The binder covers a stretch of helix and several neighboring loops, rich in charged side chains, on an FCP1 homology domain-containing protein from Spirochaetia. All structures and outcomes here come from computer modelling, and none has been measured.

The target sequence: MKLVFDMDNTLSDDFGNKLRPGIKPLLERLKKEGHSLILWTNSGRARAIEILKRNELYEFFDTRIYREDYDPENKKLMKDISLIQADILIDDDPAEIAFNQKNKQKAILVKAYRGKEVETDEEETLKIYKAIQKVNKPFWLF

The starting design, a 77-residue minibinder: SLVEIAKKMSRDDVKSVVWLGGKSERRADAALALLKAVRENTDSPDMKELVDSGRAIVGVKKEENKYPFLLYGKPDD

Structure prediction before any mutation:
């Protein structure tokens, strides 16, 4: 499947300083299982590349969509994953989730990661994986 | 105006301002001023927390005077 991930509060905290516990193992497992990973962020290109490279996340994504690529005038355009024939959006923003679900696209709302001391377990990352597995279809589905 | 800009800022805009505020002392000063305006013109507790965290990051970096130097005529660019 084509899996679209947000960056801020999904992969990392608000400022790219801490990673969501278990997120790298999740991305590794999804790639090993044959999924295509796409980054789609409202972050500007330079900021996003710095955060992704600083946290060793850059190479996980086959395609990276930055704010300049889809919303160059910063009009708060929504991430319509149907435009790239993607299968699932994984995002912490309820508005992005609702938009895609209304547009008949699969979307997984994640709890926003803030990098707080109490946010140390991998429970949310396990929920993300299970939700992806429920959508995942066998190669020879009739 | 600064107030009008601040009222229109999203959470993503705040994150970008914080990132830019780490690039130079002049950008840090501008970032802190804008973040103060956002703080004073929002009713959202979540936005207030984000801004307070961002002001702390920019303020610490400014106080430590740890900025990258530009090697291409960028101080004039």
């Amino acid at each position: 499947m084509k899996l679209v991930f947000d960056m801020d509060n999904t992969l990392s905290d608000d400022f790219g300083n801490k990673l969501r516990p278990g997120i790298k193992p999740l991305l590794e497992r999804l790639k090993k299982e044959g999924h295509s990973l796409i980054l789609w962020t409202n972050s500007g290109r330079a900021r996003a590349i710095e955060i992704l490279k600083r946290n060793e996340l850059y190479e996980f994504f086959d395609t990276r969509i930055y704010r300049e690529d889809y919303d160059p005038e910063n009009k708060k355009l929504m991430k319509d994953i149907s435009l790239i024939q993607a299968d699932i959006l994984i995002d912490d923003d309820p508005a992005e989730i609702a938009f895609n679900q209304k547009n008949k696209q699969k979307a997984i709302l994640v709890k926003a990661y803030r990098g707080k001391e109490v946010e140390t377990d991998e429970e949310e990352t396990l929920k993300i994986y299970k939700a992806i597995q429920k959508v995942n279809k066998p190669f020879w589905l009739f | 105006s600064l107030v009008e800009i601040a009222k229109k800022m999203s959470r993503d805009d705040v994150k970008s301002v914080v990132w830019l505020g780490g690039k130079s002392e002049r950008r840090a000063d501008a970032a802190l001023a804008l973040l103060k305006a956002v703080r004073e013109n929002t009713d959202s507790p979540d936005m207030k927390e984000l801004v307070d965290s961002g002001r702390a990051i920019v303020g610490v970096k400014k106080e430590e005077n740890k900025y990258p130097f530009l090697l291409y005529g960028k101080p004039d660019d």

Each candidate is made from, and compared with, the reference, meaning the best design so far. Mutated residues always belong to the binder.

Should I expect S53E to boost binding? S53, in helix 4, rests against the target's F15. Yes, a boost is predicted. The glutamate keeps that contact and forms a salt bridge with target K116, which probably outweighs its nearness to the negatively charged target D14. S53E is carried forward in the new reference.

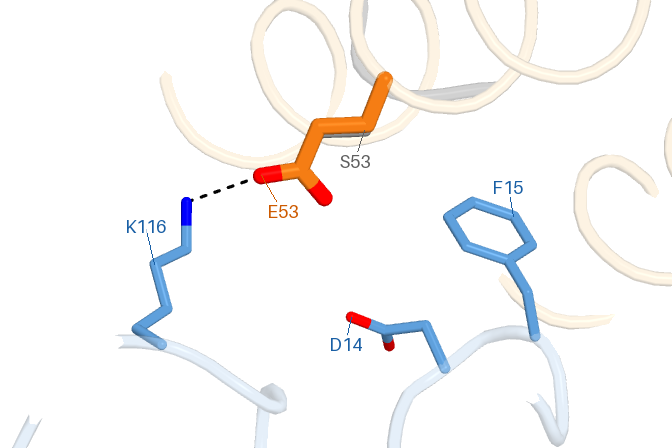
S53E beside target D14, F15 and K116, with the old side chain gray, the new one orange and the target's residues blue. Each close-up shows one of several predicted models, with close polar atoms joined by dashes; the discussion ignores those that don't recur across predictions.

If D13E/W19M/G54M were made, would binding suffer? In helix 2, D13 pairs with target K76, while W19 lies across target A46, R47 and E50 and hydrogen-bonds to E50. G54, in helix 4, grazes target F15. Yes, predicted binding suffers badly, and the model cannot place the binder reliably. Losing the broad tryptophan ring is a plausible cause, but the mutations cannot be separated here.

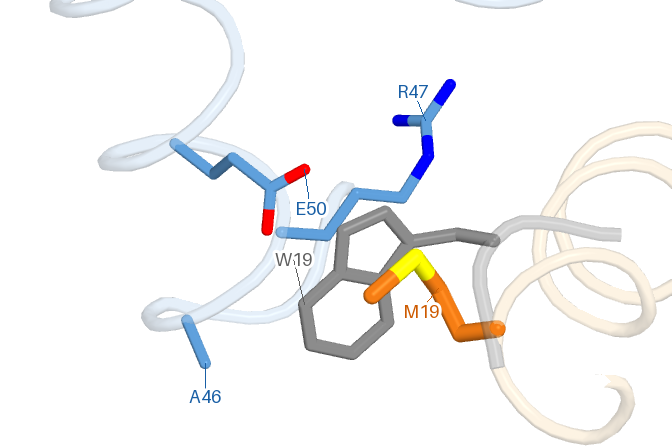
W19M, laid onto the reference pose, with target A46, R47 and E50.

Consider V18W, where the valine of helix 2 nestles against target F15. Does it raise, lower or preserve binding? It lowers predicted binding sharply, leaving no dependable bound arrangement. Tryptophan is hydrophobic too, but probably far too bulky for the space valine fills.

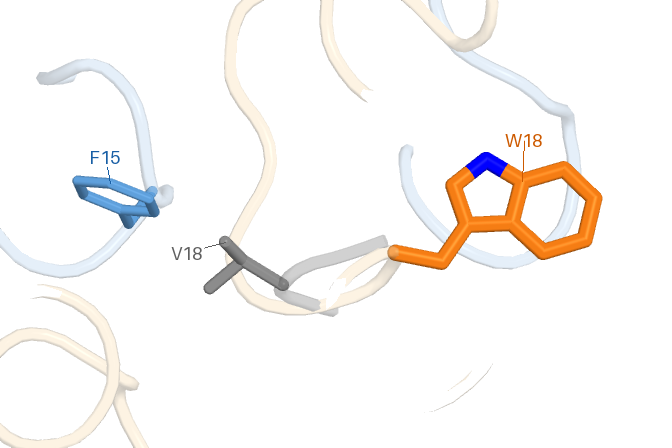
V18W next to target F15.

Is the binder worse than the reference after D12N? D12, in helix 2, touches target N42 and lies near the like-charged target D8. Yes, it is predicted to bind far worse, with its position on the target uncertain. Removing a charge near D8 might seem favorable, so the contacts do not explain this loss.

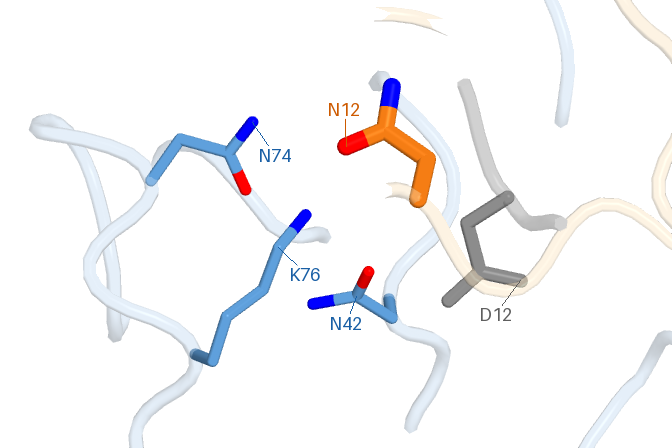
D12N, laid onto the reference pose, with target N42, N74 and K76.

Is S16E/A37V/P68E harmful or helpful? S16, in helix 2, only brushes target R47, while A37 in helix 3 and P68 in a loop have no lasting target contact. Helpful, by the prediction. E16 lies along R47 and hydrogen-bonds to the backbone of target G44. E68 forms a salt bridge with target R54, despite sitting near target E50, and V37 makes no steady contact. Binder D13 also gains a hydrogen bond to target N74. The glutamates plausibly suit this arginine-rich patch, though no single mutation can be credited. All three join S53E in the new reference.

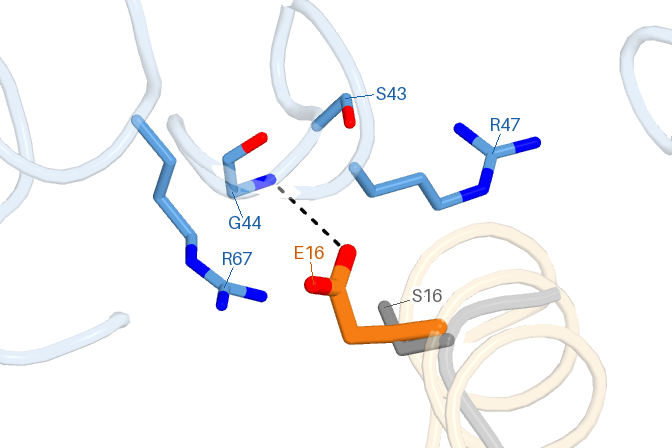
S16E among target S43, G44, R47 and R67.

Should I expect W19F to boost binding? The tryptophan spans target A46, R47 and E50. No, a steep decline is predicted, and the model finds no convincing placement. Phenylalanine is aromatic but smaller, and it lacks the ring NH that can donate a hydrogen bond to E50. Either shortfall could matter.

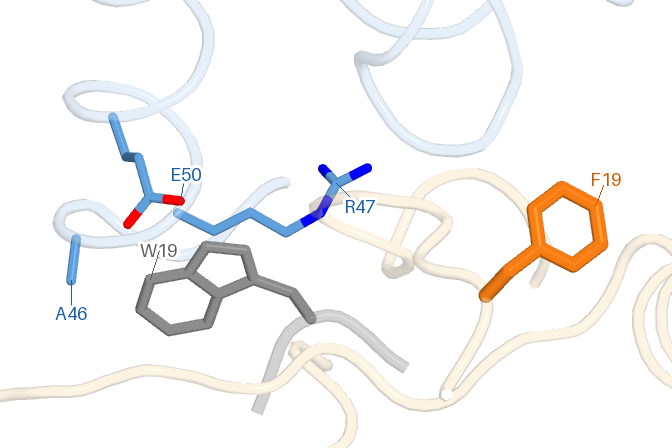
W19F, laid onto the reference pose, with target A46, R47 and E50.

If S10D/W19F/A30Q were made, would binding suffer? S10, in the loop before helix 2, skims target K76, W19 bonds to target E50, and A30 in helix 3 has no regular target partner. Yes, computed binding suffers heavily, and the docking is unreliable. W19F alone does as much, so little can be learned about its companions.

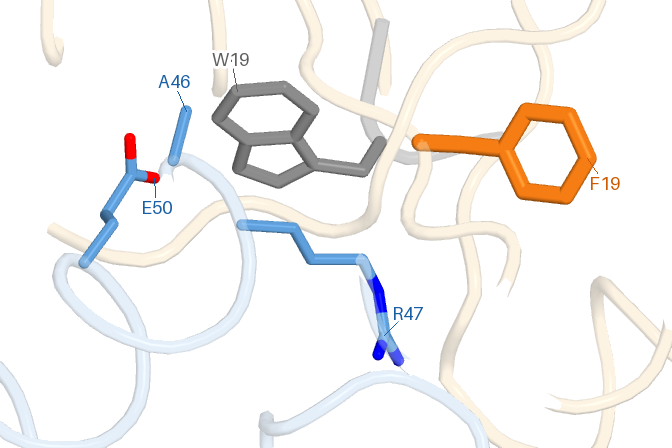
W19F from this candidate, overlaid on the reference pose near target A46, R47 and E50.

Consider S10D alone, replacing the serine that skims target K76. Does it raise, lower or preserve binding? It lowers predicted binding greatly, and no trustworthy complex emerges. An aspartate near a lysine looks attractive on paper, and the serine's faint contact does not account for the result.

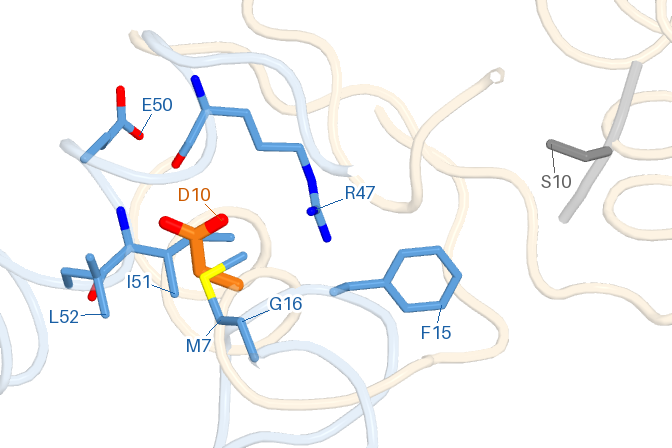
S10D, laid onto the reference pose, with target residues including F15, R47 and E50.

Is the binder worse than the reference after G59K/E68L/Y72T? G59, in helix 4, has no steady target contact. In the loop beyond it, E68 pairs with target R54, and Y72 rests on target I49, E50 and K53. Yes, it is predicted to bind far worse. None of the new residues holds onto the target. Binder K15 now touches target F15, but binder D12 loses target N42, and D13 loses target N74 and K76. Removing the loop's charge pair and aromatic contact may unsettle the wider interface.

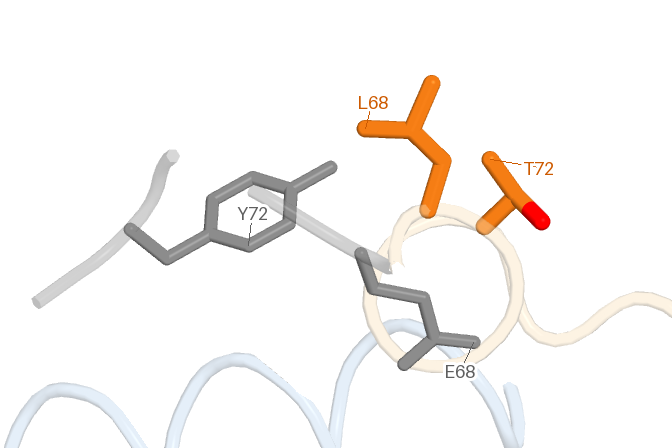
Y72T and E68L, with the old binder laid onto the new pose and no target residue close enough to draw.

Is D12E/E53Q/E68F harmful or helpful? D12 touches target N42, and E68 pairs with target R54. E53 leans on target F15 near D14, though its bridge to K116 is no longer evident in this reference. Very harmful, according to the model, which cannot settle on a binding position. Losing the R54 pairing may contribute, as may lengthening residue 12, but neither is isolated.

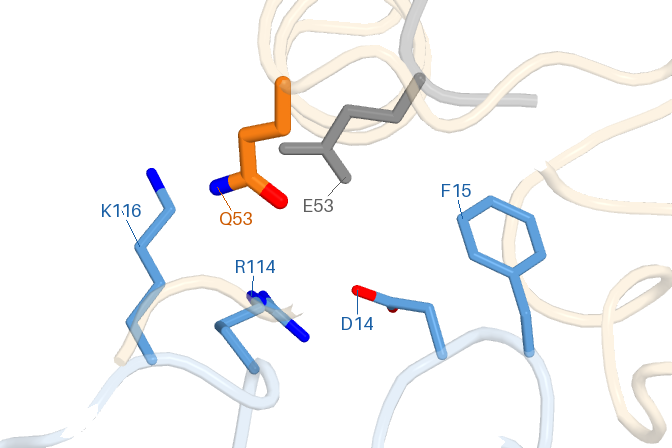
E53Q, laid onto the reference pose, with target D14, F15, R114 and K116.

Should I expect S10D/W19F/A28G to boost binding? S10 lightly meets target K76, W19 covers target A46, R47 and E50, and A28 in helix 3 makes no lasting target contact. No, expect a large decline in modelled binding, with no reliable placement. Glycine can loosen a helix, but S10D and W19F each cause such a drop alone.

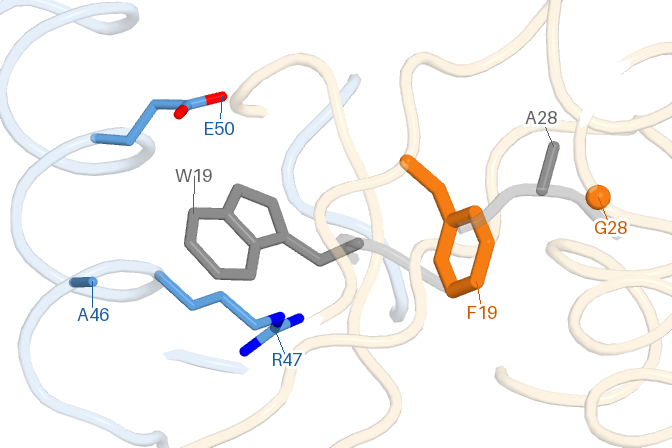
W19F and A28G, laid onto the reference pose, with target A46, R47 and E50.

If S10D/W19F/P45E were made, would binding suffer? S10 and W19 have the contacts just described, and P45 in helix 4 has no steady partner on the target. Yes, predicted binding suffers severely, and the complex is again uncertain. P45E does not rescue the other two mutations, and its own effect stays unknown.

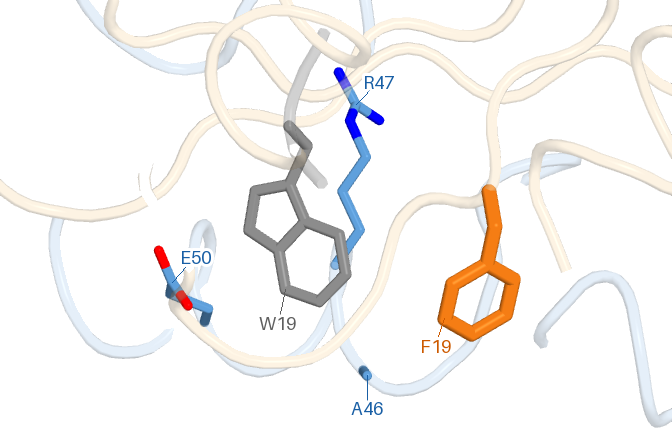
W19F from this candidate, superposed on the reference pose beside target A46, R47 and E50.

Consider G54A/Y72S/K74A. G54 grazes target F15, Y72 lies on target I49, E50 and K53, and the loop residue K74 makes a backbone hydrogen bond to target R45. Does the set raise, lower or preserve binding? It lowers predicted binding by a wide margin. A54 fits against F15, but S72 and A74 lose their hold, and binder E68 is no longer near target E50. Alanine has the same backbone groups as lysine, so the lost bond suggests that the loop shifts, perhaps for want of the tyrosine ring.

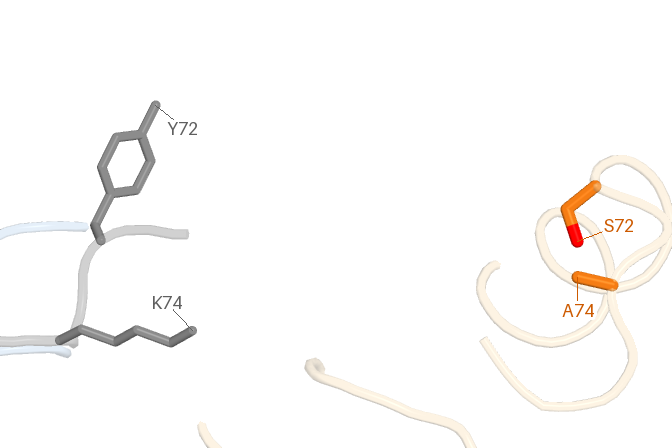
Y72S and K74A, with the old binder laid onto the new pose and no target residue near enough to show.

Is the binder worse than the reference after W19E/I57S/G73Y? W19 covers target A46, R47 and E50, I57 in helix 4 presses on target F15, and G73 in the loop makes a backbone hydrogen bond to target R45. Yes, it is computed to bind far worse. E19 touches R47 and pairs with target R54, but sits near the like-charged E50. S57 hydrogen-bonds to target N17, Y73 meets target I49, and binder K15 reaches F15. Meanwhile, binder D12 and D13 lose target N42 and N74, respectively. The new contacts seem a poor trade for the nonpolar packing and hydrogen bonds given up.

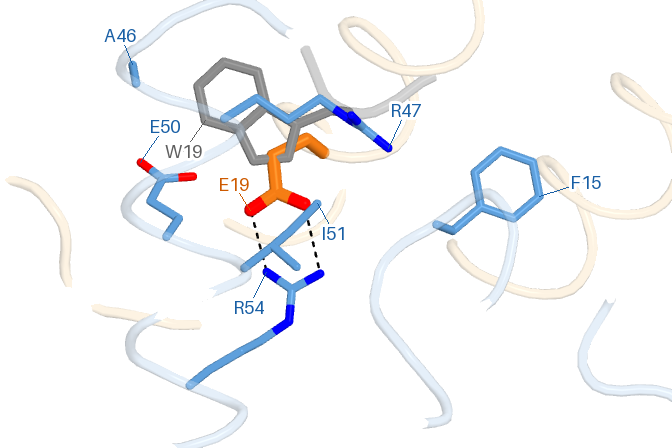
W19E with nearby target residues, including A46, R47, E50 and R54.

Is W19Y harmful or helpful? The tryptophan both lies against the target helix and donates a hydrogen bond to its E50. Strongly harmful, the prediction says, with no credible bound position. Tyrosine offers a ring and a donor, yet fares poorly as phenylalanine does. The site probably needs tryptophan's particular size and donor geometry.

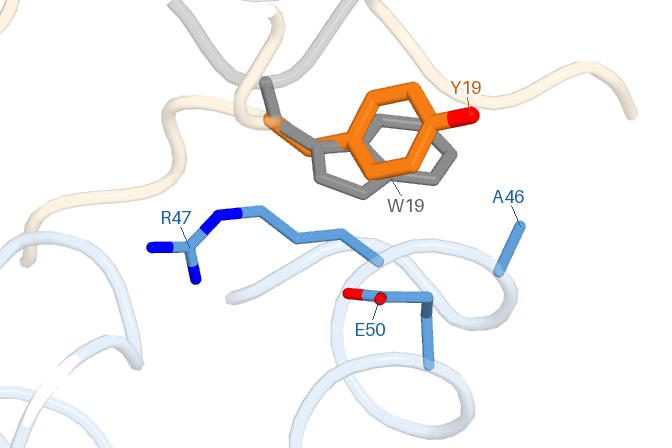
W19Y beside target A46, R47 and E50.

Should I expect D13P to boost binding? In the reference, D13 forms salt bridges with target R67 and K76 and a hydrogen bond to target N74. No, a major decline is predicted, and the binder's placement becomes doubtful. Proline cannot supply those side-chain interactions and may also distort helix 2.

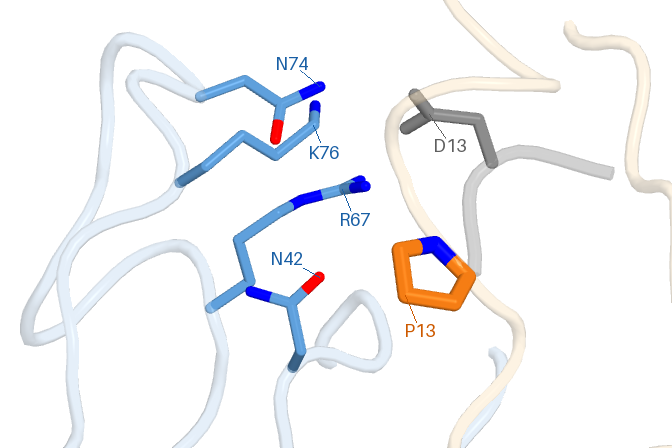
D13P, laid onto the reference pose, with target N42, R67, N74 and K76.

If F69V/P75K/D77E were made, would binding suffer? All three lie in the binder's C-terminal loop, where P75 brushes target R45 and the others make no steady target contact. Yes, predicted binding suffers greatly, without a dependable complex. Such sparse contacts explain little, though the loop may change shape, or the new lysine may be repelled by R45.

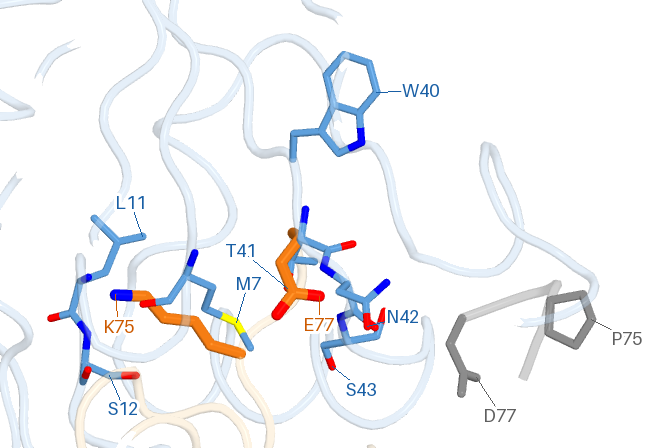
P75K and D77E, laid onto the reference pose, with target residues including W40, T41, N42 and S43.

Consider S10E/V18K/E53Y. S10 skims target K76, while V18 and E53 both touch target F15. Does the set raise, lower or preserve binding? It lowers modelled binding drastically, and no placement is convincing. A long, charged lysine probably suits the space beside F15 less well than compact valine, but either of the other mutations could also be responsible.

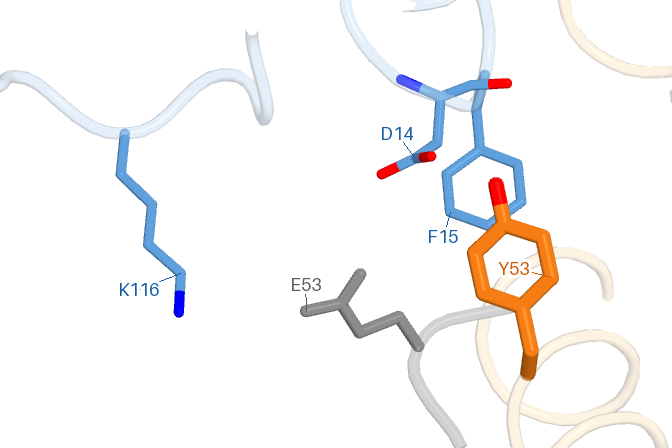
E53Y, laid onto the reference pose, with target D14, F15 and K116.

Is the binder worse than the reference after E16Y? E16 lies along target R47 and hydrogen-bonds to the backbone of target G44. Yes, it is predicted to bind worse, though the drop is moderate. Tyrosine keeps the R47 contact but not the G44 bond. Binder P75 settles against target R45, while binder D13 loses its bond to target N74. Glutamate's ability to accept a backbone hydrogen bond appears to matter beyond simply covering R47.

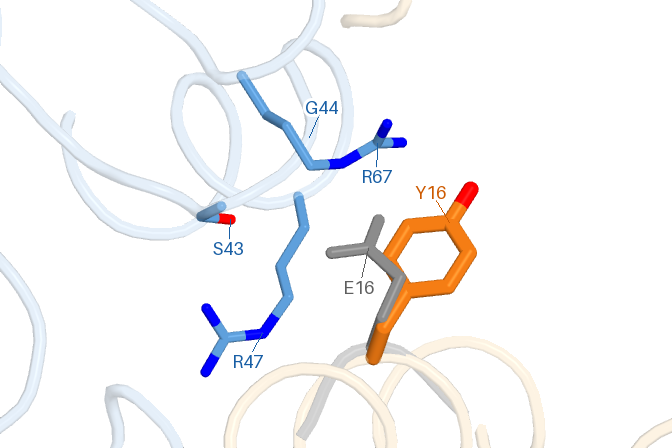
E16Y among target S43, G44, R47 and R67.

The best design overall is S16E/A37V/S53E/P68E, which has a confidently modelled interface and is predicted to bind better than the start.

Its sequence: SLVEIAKKMSRDDVKEVVWLGGKSERRADAALALLKVVRENTDSPDMKELVDEGRAIVGVKKEENKYEFLLYGKPDD

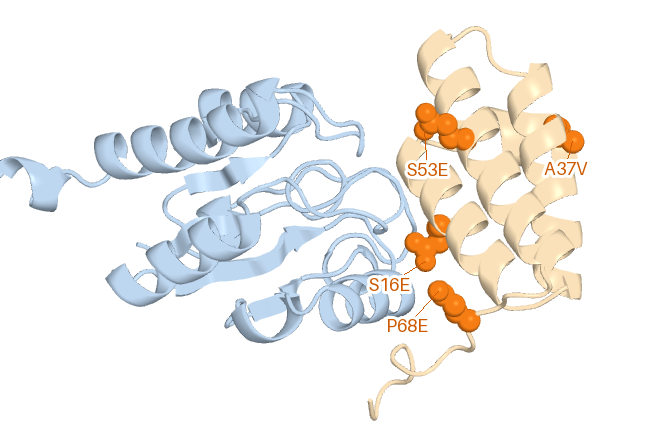
The whole final complex, with the target pale blue, the binder pale orange and the side chains that differ from the start as orange spheres.

The predictions favor a binder that grips both the target's F15 loop and its helix from R45 to R54. Around F15, they favor the aliphatic binder residues V18, L50 and I57, with glutamate at 53 and with K15 pairing with target D14. Against the helix, they favor tryptophan at 19, for which neither phenylalanine nor tyrosine substitutes. The binder loop bearing Y72, G73 and K74 also holds this helix, although its residues are only tested in combinations.

Acidic side chains are favored where they have specific target partners: D13 with R67, N74 and K76, E16 with G44 and R47, and, less certainly, E68 with R54. Negative charge is not welcome everywhere, since S10D lowers predicted binding sharply, and both S10 and D12 are best kept even though their contacts do not show why. The predictions argue against great bulk at 18, proline at 13, tyrosine at 16, any tested replacement of W19, and stripping the C-terminal loop of its contacts.